User: The target is a phage tail assembly protein from Rhodobacterales.

Target sequence: MNDLPDFITEGEDGSLIVTLARGIDVDGAKRTSLTLREPAVSDMMAAEKAAKGHSAMSEVILLANLADVAPTIIQNARMRDYGRLQAALGFMNG

Starting nanobody, numbered sequentially rather than by an antibody scheme: QVQLQESGGGLVQPGGSLRLSCAASGFTVGDDIMYWVRQAPEKGLEWVSTITWGAGLTYYKDSVKGRFTVSRDNAKNTLYLQMNSLKPEDAAQYYCARFSLSFFRLEYRGQGTQVTVSS

Co-folded model of the target and the binder:
């Protein structure tokens, strides 16, 4: 049964591997995928605190933390890639 | 308080069309990531479609691409699923869900709407 988008693959540890359409630069290398680790409550709390209650920034910071990249990396993603990361959030608890 | 109410299901012949609606209250559909899922008898929930907040990028399960279209009308606070070229395997109870960033989970608040495709 396939109930994930074609750009999302499950990892062995509750993580999701998101294939990027354009890719993003991380430290001079083009990344064509990002792995979003399974979030803990502390990830939510840290992102909300760092964003000072701004929900769009909270989402960016959360995704960055789960992917282990700086928030600016997510902010610089093309909208096709950001949309894929957004969609992935709905699959992380299930 | 968040509420979702699905409607628009019914009985249709193979090849037919239906438009599902998901009326929302307690939040604005354009501000959240919204999902359509379905459940056939003796099956778990199956992802069908996603629409993102803001730009409204859309994603579809492979078996429904080209046949289904998700959309929203922010003025009516309603999510839609236009289903064309319906097949027997599309028969299911359809639900909409929102992703709650605050609770970090999908929220299913409606009773769903039944789609039946008879040959």
């Amino acid at each position: 049964m396939n109930d994930l988008p074609d750009f999302i693959t499950e990892g062995e540890d509750g993580s999701l591997i998101v294939t990027l359409a354009r890719g993003i630069d991380v430290d001079g290398a083009k990344r064509t995928s990002l792995t979003l680790r399974e979030p803990a409550v502390s990830d939510m709390m840290a992102a909300e605190k760092a964003a000072k209650g701004h929900s769009a920034m909270s989402e960016v910071i959360l995704l960055a933390n789960l992917a282990d990249v700086a928030p600016t990396i997510i902010q610089n993603a093309r909208m096709r890639d950001y949309g894929r990361l957004q969609a992935a959030l709905g699959f992380m608890n299930g | 308080q968040v509420q979702l109410q699905e409607s628009g299901g019914g009985l249709v012949q193979p090849g037919g069309s239906l438009r599902l609606s998901c009326a929302a209250s307690g939040f604005t559909v354009g501000d959240d990531i919204m999902y359509w899922v379905r459940q056939a008898p003796e099956k778990g929930l199956e992802w069908v479609s996603t629409i993102t907040w803001g730009a409204g990028l859309t994603y579809y399960k492979d078996s429904v691409k080209g046949r289904f279209t998700v959309s929203r009308d922010n003025a009516k606070n309603t999510l839609y699923l236009q289903m064309n070229s319906l097949k027997p395997e599309d028969a299911a109870q359809y639900y909409c869900a929102r992703f709650s960033l605050s609770f970090f989970r999908l929220e299913y608040r409606g009773q769903g709407t039944q789609v039946t495709v008879s040959s």

All structures and binding outcomes here are computed predictions, not lab measurements.

Would you tag the F104L candidate as better, worse or a tie?

Advisor: Better, by prediction, so it becomes the working design. In the binder's CDR3, Phe104 lies against the target's Pro39, Met44, Leu62, Leu89, Met92 and Asn93, with a backbone hydrogen bond to Asn93. The smaller leucine keeps only Pro39 and Met44. It suits those nonpolar neighbours, but the contacts don't explain the gain.

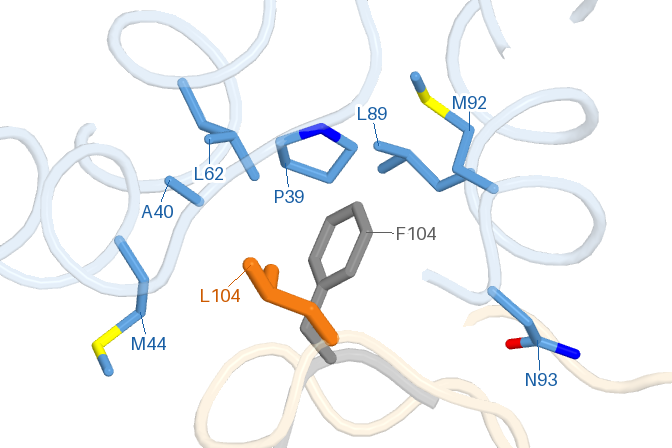
F104L, with the old side chain in gray, the new in orange and target residues, including Pro39, Met44 and Leu62, in blue. Only one of the repeated predictions is pictured each time, with dashes for its possible hydrogen bonds; a bond that most other predictions lack is treated as absent in the text.

User: Is W53S/G54Y/F103S expected to be affinity-enhancing or affinity-reducing?

Advisor: Expected to be strongly enhancing, and all three swaps carry forward. In CDR2, Trp53 rests on the target's Ala56, Glu59 and Gln86 and hydrogen-bonds to Glu59; serine bonds to Gln86 instead. Binder positions 54 and 103, previously without steady contacts, now graze the target's Ser55 and Met44, respectively. A small polar residue may fit better beside Gln86, though no swap is isolated here.

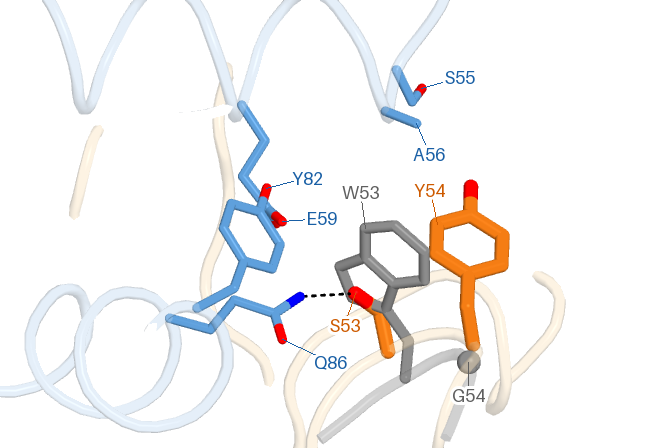
W53S and G54Y beside the target's Ser55, Glu59 and Gln86.

User: If L57V/F99Y/S102D were built, would it beat the working design at binding?

Advisor: Probably not; it is predicted to fall far short. Val57 in CDR2 loses leucine's light contact with the target's Met79, Arg80 and Gly83. In CDR3, Tyr99 keeps target Leu89 and adds Gly90, while Asp102 replaces a serine brushing target Met44 and sits near Glu48. Repulsion between those acids could contribute. Elsewhere, binder Tyr59 gains a hydrogen bond to target Arg80's backbone, and binder Lys61 stops resting on target Asp3.

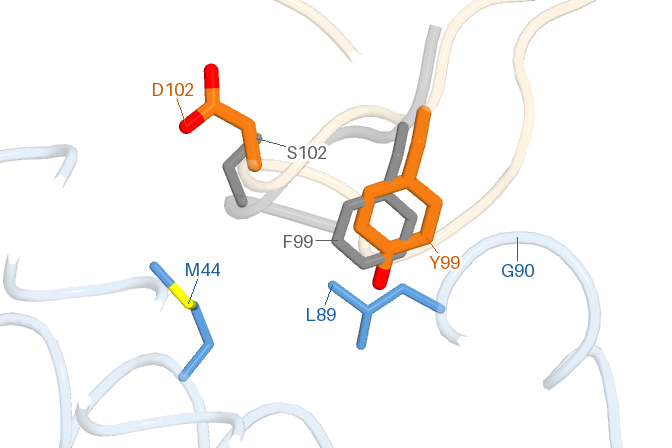
F99Y and S102D with the target's Met44, Leu89 and Gly90.

User: Tell me whether Y54S/F99Y/R105K gains or loses affinity.

Advisor: It loses a great deal of predicted affinity. In the working design, Phe99 sits against target Leu89, while Tyr54 and Arg105 only skim the target's Ser55 and Asn93. The candidate cannot be placed reliably, so its contacts are unknown. An added hydroxyl may be unwelcome beside nonpolar Leu89.

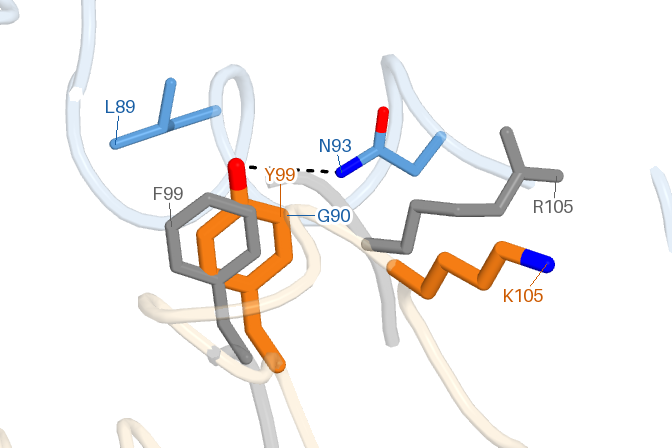
F99Y and R105K with the target's Leu89, Gly90 and Asn93.

User: Does A55G/F99R/L106I improve binding, or is it a liability?

Advisor: It's predicted to be a major liability. Beforehand, binder Ala55 grazes target Met79, Phe99 meets target Leu89, and Leu106 in CDR3 covers the target's Met1 and Gly90. Arginine would bring charge to a hydrophobic contact, a plausible cost, but no dependable complex emerges to check it against.

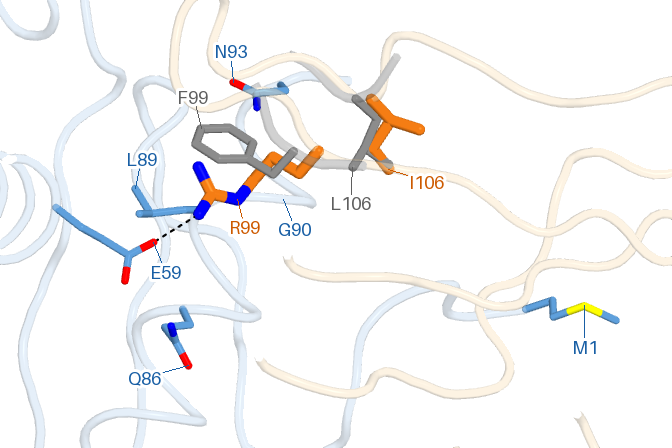
F99R and L106I with target residues including Met1, Leu89 and Gly90.

User: Better, worse or tie: which tag fits T50E/S103R/L106P?

Advisor: Worse, by a wide predicted margin. Its placement is uncertain, leaving only the old contacts to reason from. Glutamate could crowd target Ala87, where CDR2's compact Thr50 sits. Arginine replaces a serine that just reaches target Met44, and proline could distort CDR3 by the target's Met1 and Gly90.

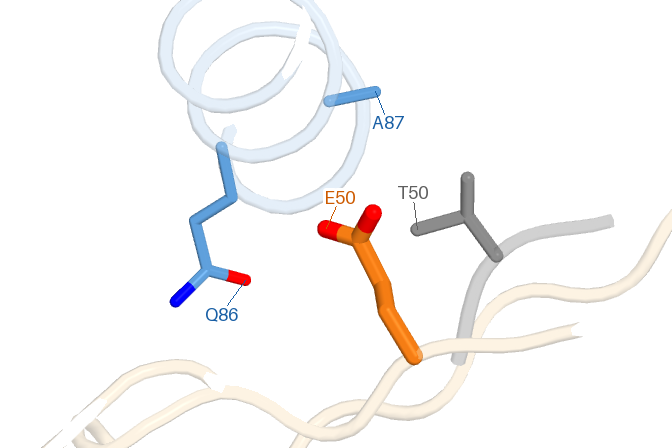
T50E with the target's Gln86 and Ala87.

User: Should D32S/Y54G/L57F enhance affinity or reduce it?

Advisor: It is expected to enhance it, and this becomes the working design. Phe57 settles against the target's Met79 and Arg80, which leucine only brushed. An aromatic ring may cover those long side chains better, though the swaps aren't separated. Binder position 32 in CDR1 has no steady contact either way, and restoring Gly54 gives up only a faint touch on target Ser55. The binder's framework Trp47 also picks up target Asp3.

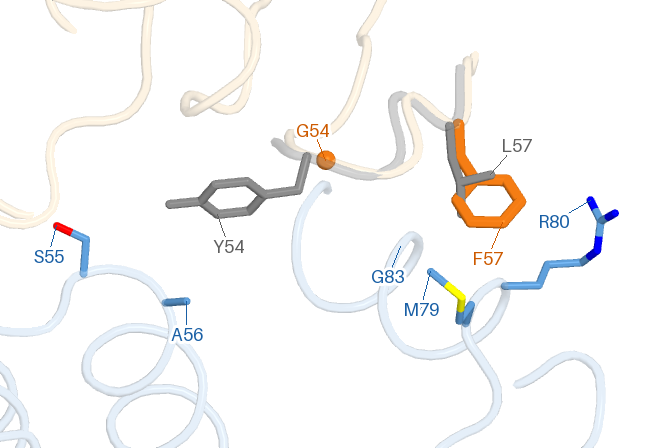
L57F and Y54G with the target's Ser55, Met79 and Arg80.

User: Assuming S53P/F99Y/L101F were built, would it outdo the working design?

Advisor: Probably not; its modelled binding is far weaker. Pro53 still touches target Gln86 but loses serine's hydrogen bond. Tyr99 adds target Gly90 to Leu89, and CDR3's Phe101 trades leucine's contact with target Glu59 for Met44, Glu48, Ser58 and Leu62. Binder Lys61 also loses its packing against target Asp3. The added contacts apparently fail to make up for what is lost.

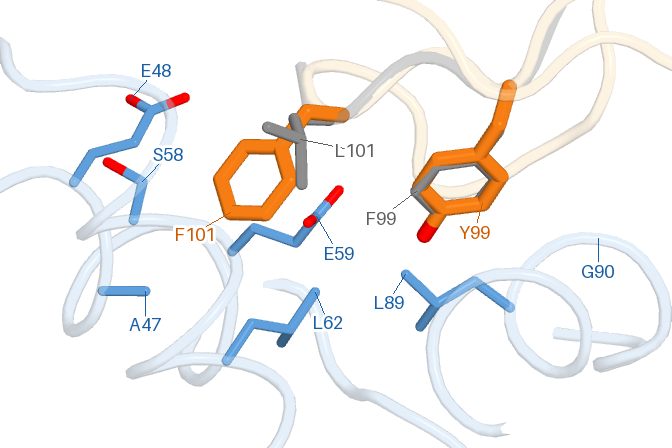
L101F and F99Y among the target's Glu48, Ser58, Glu59, Leu62 and Leu89.

User: Does Y35D/Y59R/L106F gain or lose affinity?

Advisor: It loses heavily in the prediction, with no trustworthy binding arrangement. In the working design, Tyr35 hydrogen-bonds to the target backbone at Ala87 and Gly90 and lies against Gly90 and Phe91. Tyr59 bonds to target Arg84's backbone and contacts Phe7, Gly83, Arg84 and Ala87. Charged replacements probably cannot reproduce this pairing of ring and hydroxyl. The effect of enlarging binder Leu106 is unclear.

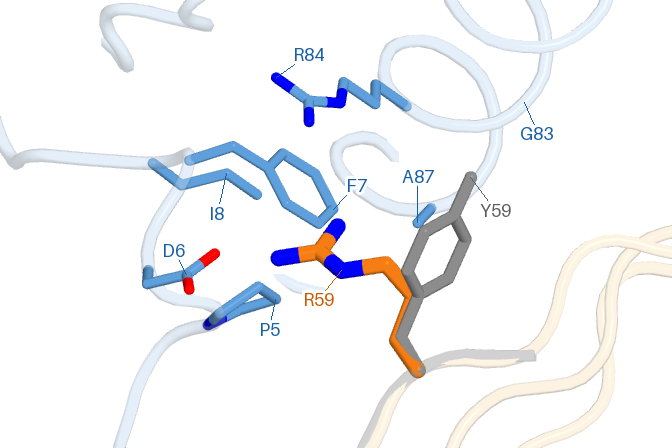
Y59R, overlaid on the working design's pose, with the target's Phe7, Gly83, Arg84 and Ala87.

User: Is T52L/S53W/L101R an improvement to binding or a liability?

Advisor: A severe liability, as modelled. Before the swaps, binder Thr52 nestles against the target's Gly83 and Gln86, Ser53 bonds to that glutamine, and Leu101 leans on target Glu59. Larger CDR2 residues may crowd the helix. Arginine might seem a natural partner for Glu59, but there is no reliable structure to support that pairing.

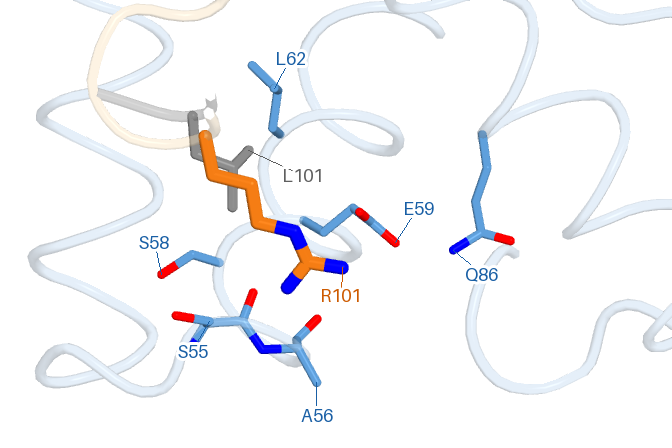
L101R, superimposed on the working design's pose, with the target's Ser58, Glu59 and Leu62.

User: Tag Y35V/Y59L/S102W as better, worse or a tie.

Advisor: Predicted to be much worse. Valine and leucine are hydrophobic, but their side chains cannot make the tyrosines' hydrogen bonds to the target backbone, which may explain the loss. Trp102 also adds bulk where serine just reaches target Met44. The new contacts remain unresolved.

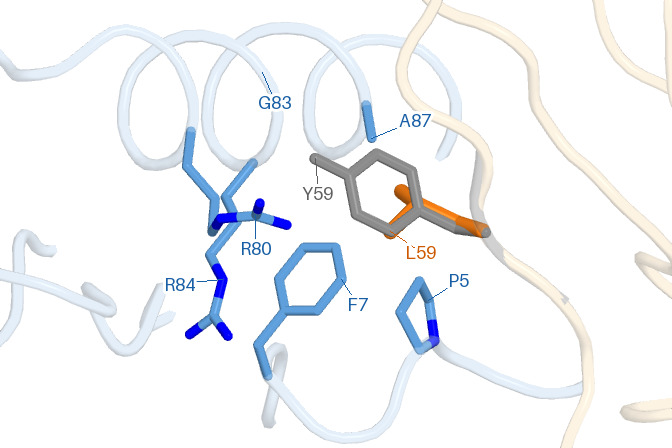
Y59L, laid onto the working design's pose, with the target's Phe7, Arg84 and Ala87.

User: Would you expect G30R/G54Y/A55S to enhance or reduce affinity?

Advisor: Neither; predicted affinity is about the same, so the working design stays. Binder positions 30 in CDR1 and 54 in CDR2 make no lasting contact before or after, and Ser55 grazes target Met79 as alanine does. These sites seem too peripheral to matter much.

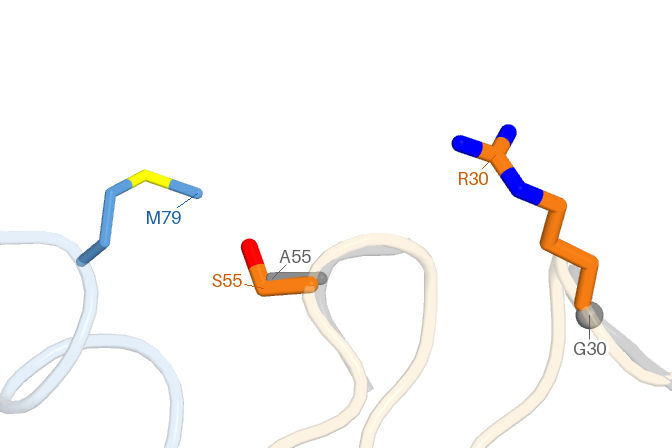
A55S and G30R with the target's Met79.

User: If T52I/A55S/F57Y were made, would it bind better than the working design?

Advisor: Probably not; it is expected to fall short. Ile52 keeps the target's Gly83 and Gln86 and adds Ala87. Binder Ser55 still skims target Met79, and Tyr57 retains the target's Met79 and Arg80. Position 52 loses a hydroxyl and the others each gain one, but the contacts offer no clear cause.

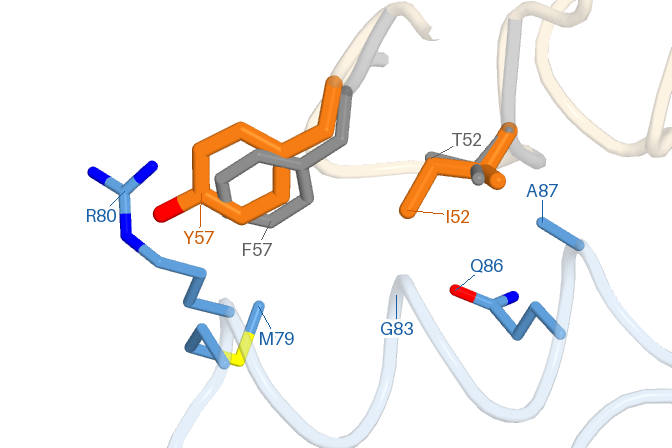
T52I and F57Y beside the target's Met79, Arg80, Gly83, Gln86 and Ala87.

User: Tell me whether F57D gains or loses affinity.

Advisor: Its computed affinity drops sharply. The binder's phenylalanine rests against the target's Met79 and Arg80, whereas aspartate hardly reaches them or Gly83 and forms no salt bridge with the arginine. This single swap suggests that the patch rewards broad nonpolar coverage over an opposite charge.

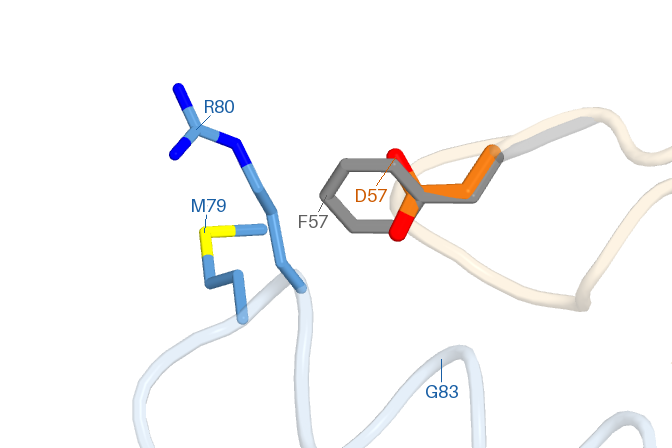
F57D beside the target's Met79, Arg80 and Gly83.

User: Does I33K/L101N/L106N help binding, or is it a liability?

Advisor: It's a large predicted liability. The working design sets CDR1's Ile33 against target Gln86, Leu101 against target Glu59, and Leu106 against the target's Met1 and Gly90. Making all three polar or charged probably sacrifices useful packing, although the candidate's position is too uncertain to show this.

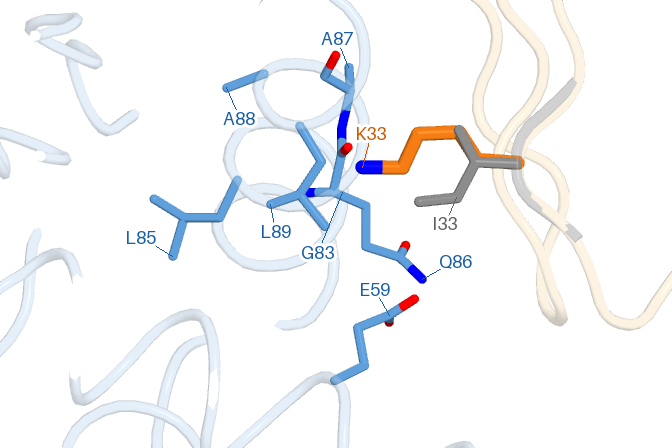
I33K, overlaid on the working design's pose, with target residues including Glu59 and Gln86.

User: Which tag does F57M/Y59Q/F99L get: better, worse or tie?

Advisor: Worse, and greatly so in the prediction. The binder gives up aromatic rings at three target sites: Met79 and Arg80, the patch around Phe7 and Arg84, and Leu89. Flexible or smaller replacements may cover them poorly. No convincing complex is predicted, and no one swap can be blamed.

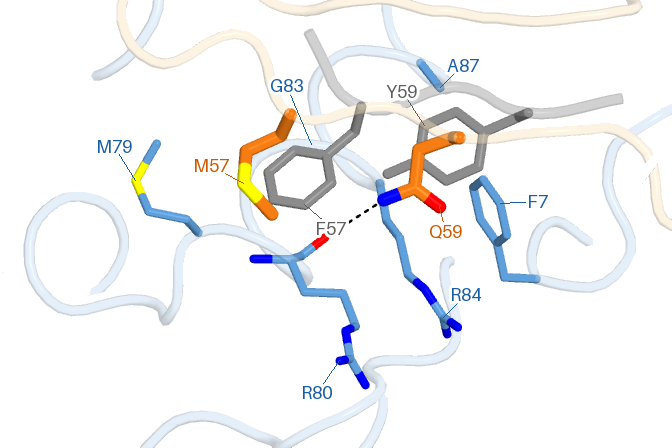
Y59Q and F57M with the target's Phe7, Met79, Arg80 and Arg84.

User: Is S53L likely to be affinity-enhancing or affinity-reducing?

Advisor: Expected to be strongly reducing. Leucine touches target Gln86 but cannot make serine's hydrogen bond. With nothing else swapped, this points to a preference for a small polar side chain, consistent with the poorer candidates carrying proline or tryptophan here.

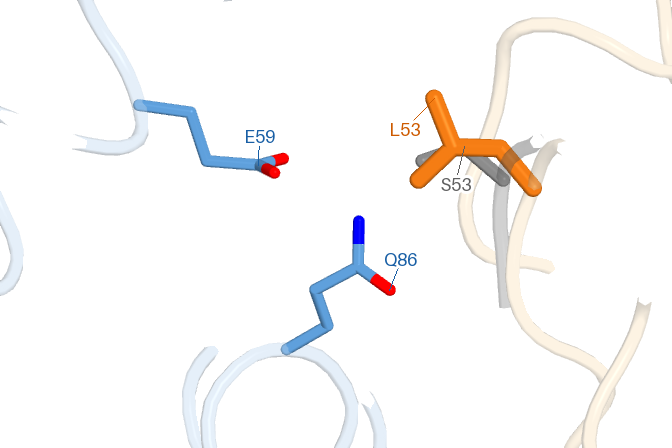
S53L beside the target's Glu59 and Gln86.

User: Supposing Y35N/S53F/F99Y were built, would it beat the working design?

Advisor: Probably not; predicted binding falls far short, with no reliable geometry. Asn35 is likely too short to replace tyrosine's bonds to the target's Ala87 and Gly90, and Phe53 lacks the hydroxyl that engages target Gln86. Tyr99 alters the ring that meets target Leu89; every candidate carrying it fares badly, but always alongside other swaps.

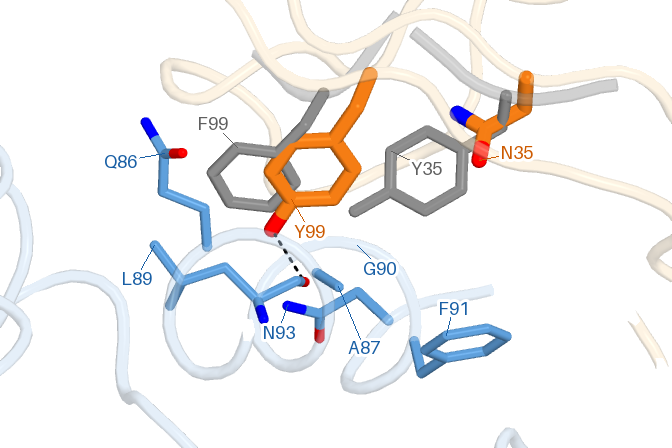
Y35N and F99Y with the target's Ala87, Leu89, Gly90 and Phe91.

User: Which design ranks highest, and what does this target want from a binder?

Advisor: The working design, carrying D32S/W53S/L57F/F103S/F104L, is predicted to bind far better than the start, and its interface is modelled with confidence.

Its sequence: QVQLQESGGGLVQPGGSLRLSCAASGFTVGDSIMYWVRQAPEKGLEWVSTITSGAGFTYYKDSVKGRFTVSRDNAKNTLYLQMNSLKPEDAAQYYCARFSLSSLRLEYRGQGTQVTVSS

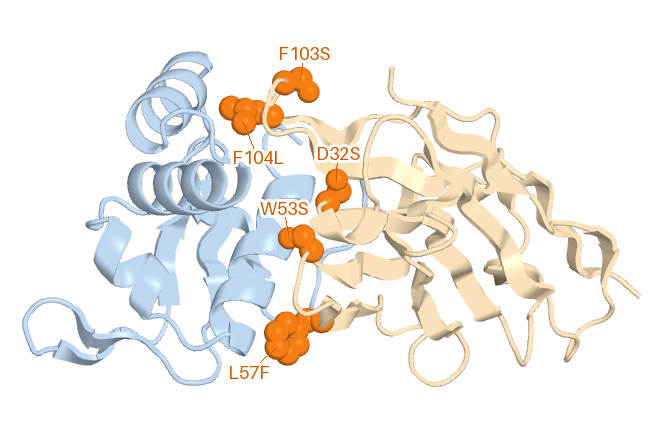
The whole final complex, with the target pale blue, the binder pale orange and side chains that differ from the start as orange spheres.

The predictions favor a binder that covers the target's helical stretch from Met79 to Phe91. Single swaps support Phe57 against target Met79 and Arg80, a small hydrogen-bonding Ser53 at target Gln86, and leucine over phenylalanine at 104, beside target Pro39, Met44 and Leu62.

Combined swaps suggest, less directly, keeping the binder's Tyr35 and Tyr59 for their bonds to the target backbone, compact Thr50 and Thr52, and hydrophobic Ile33, Phe99, Leu101 and Leu106. The framework's Trp47 lies along the target's N-terminal loop, where binder Lys61 and Lys65 form salt bridges with target Asp3 and Asp6, though no swap tests them.

Binder positions 30, 54 and 55 appear tolerant. The predictions argue against bulk at 53 and aspartate at 57 and, more tentatively, against losing either tyrosine, putting charge into hydrophobic contacts or placing an acid near target Glu48.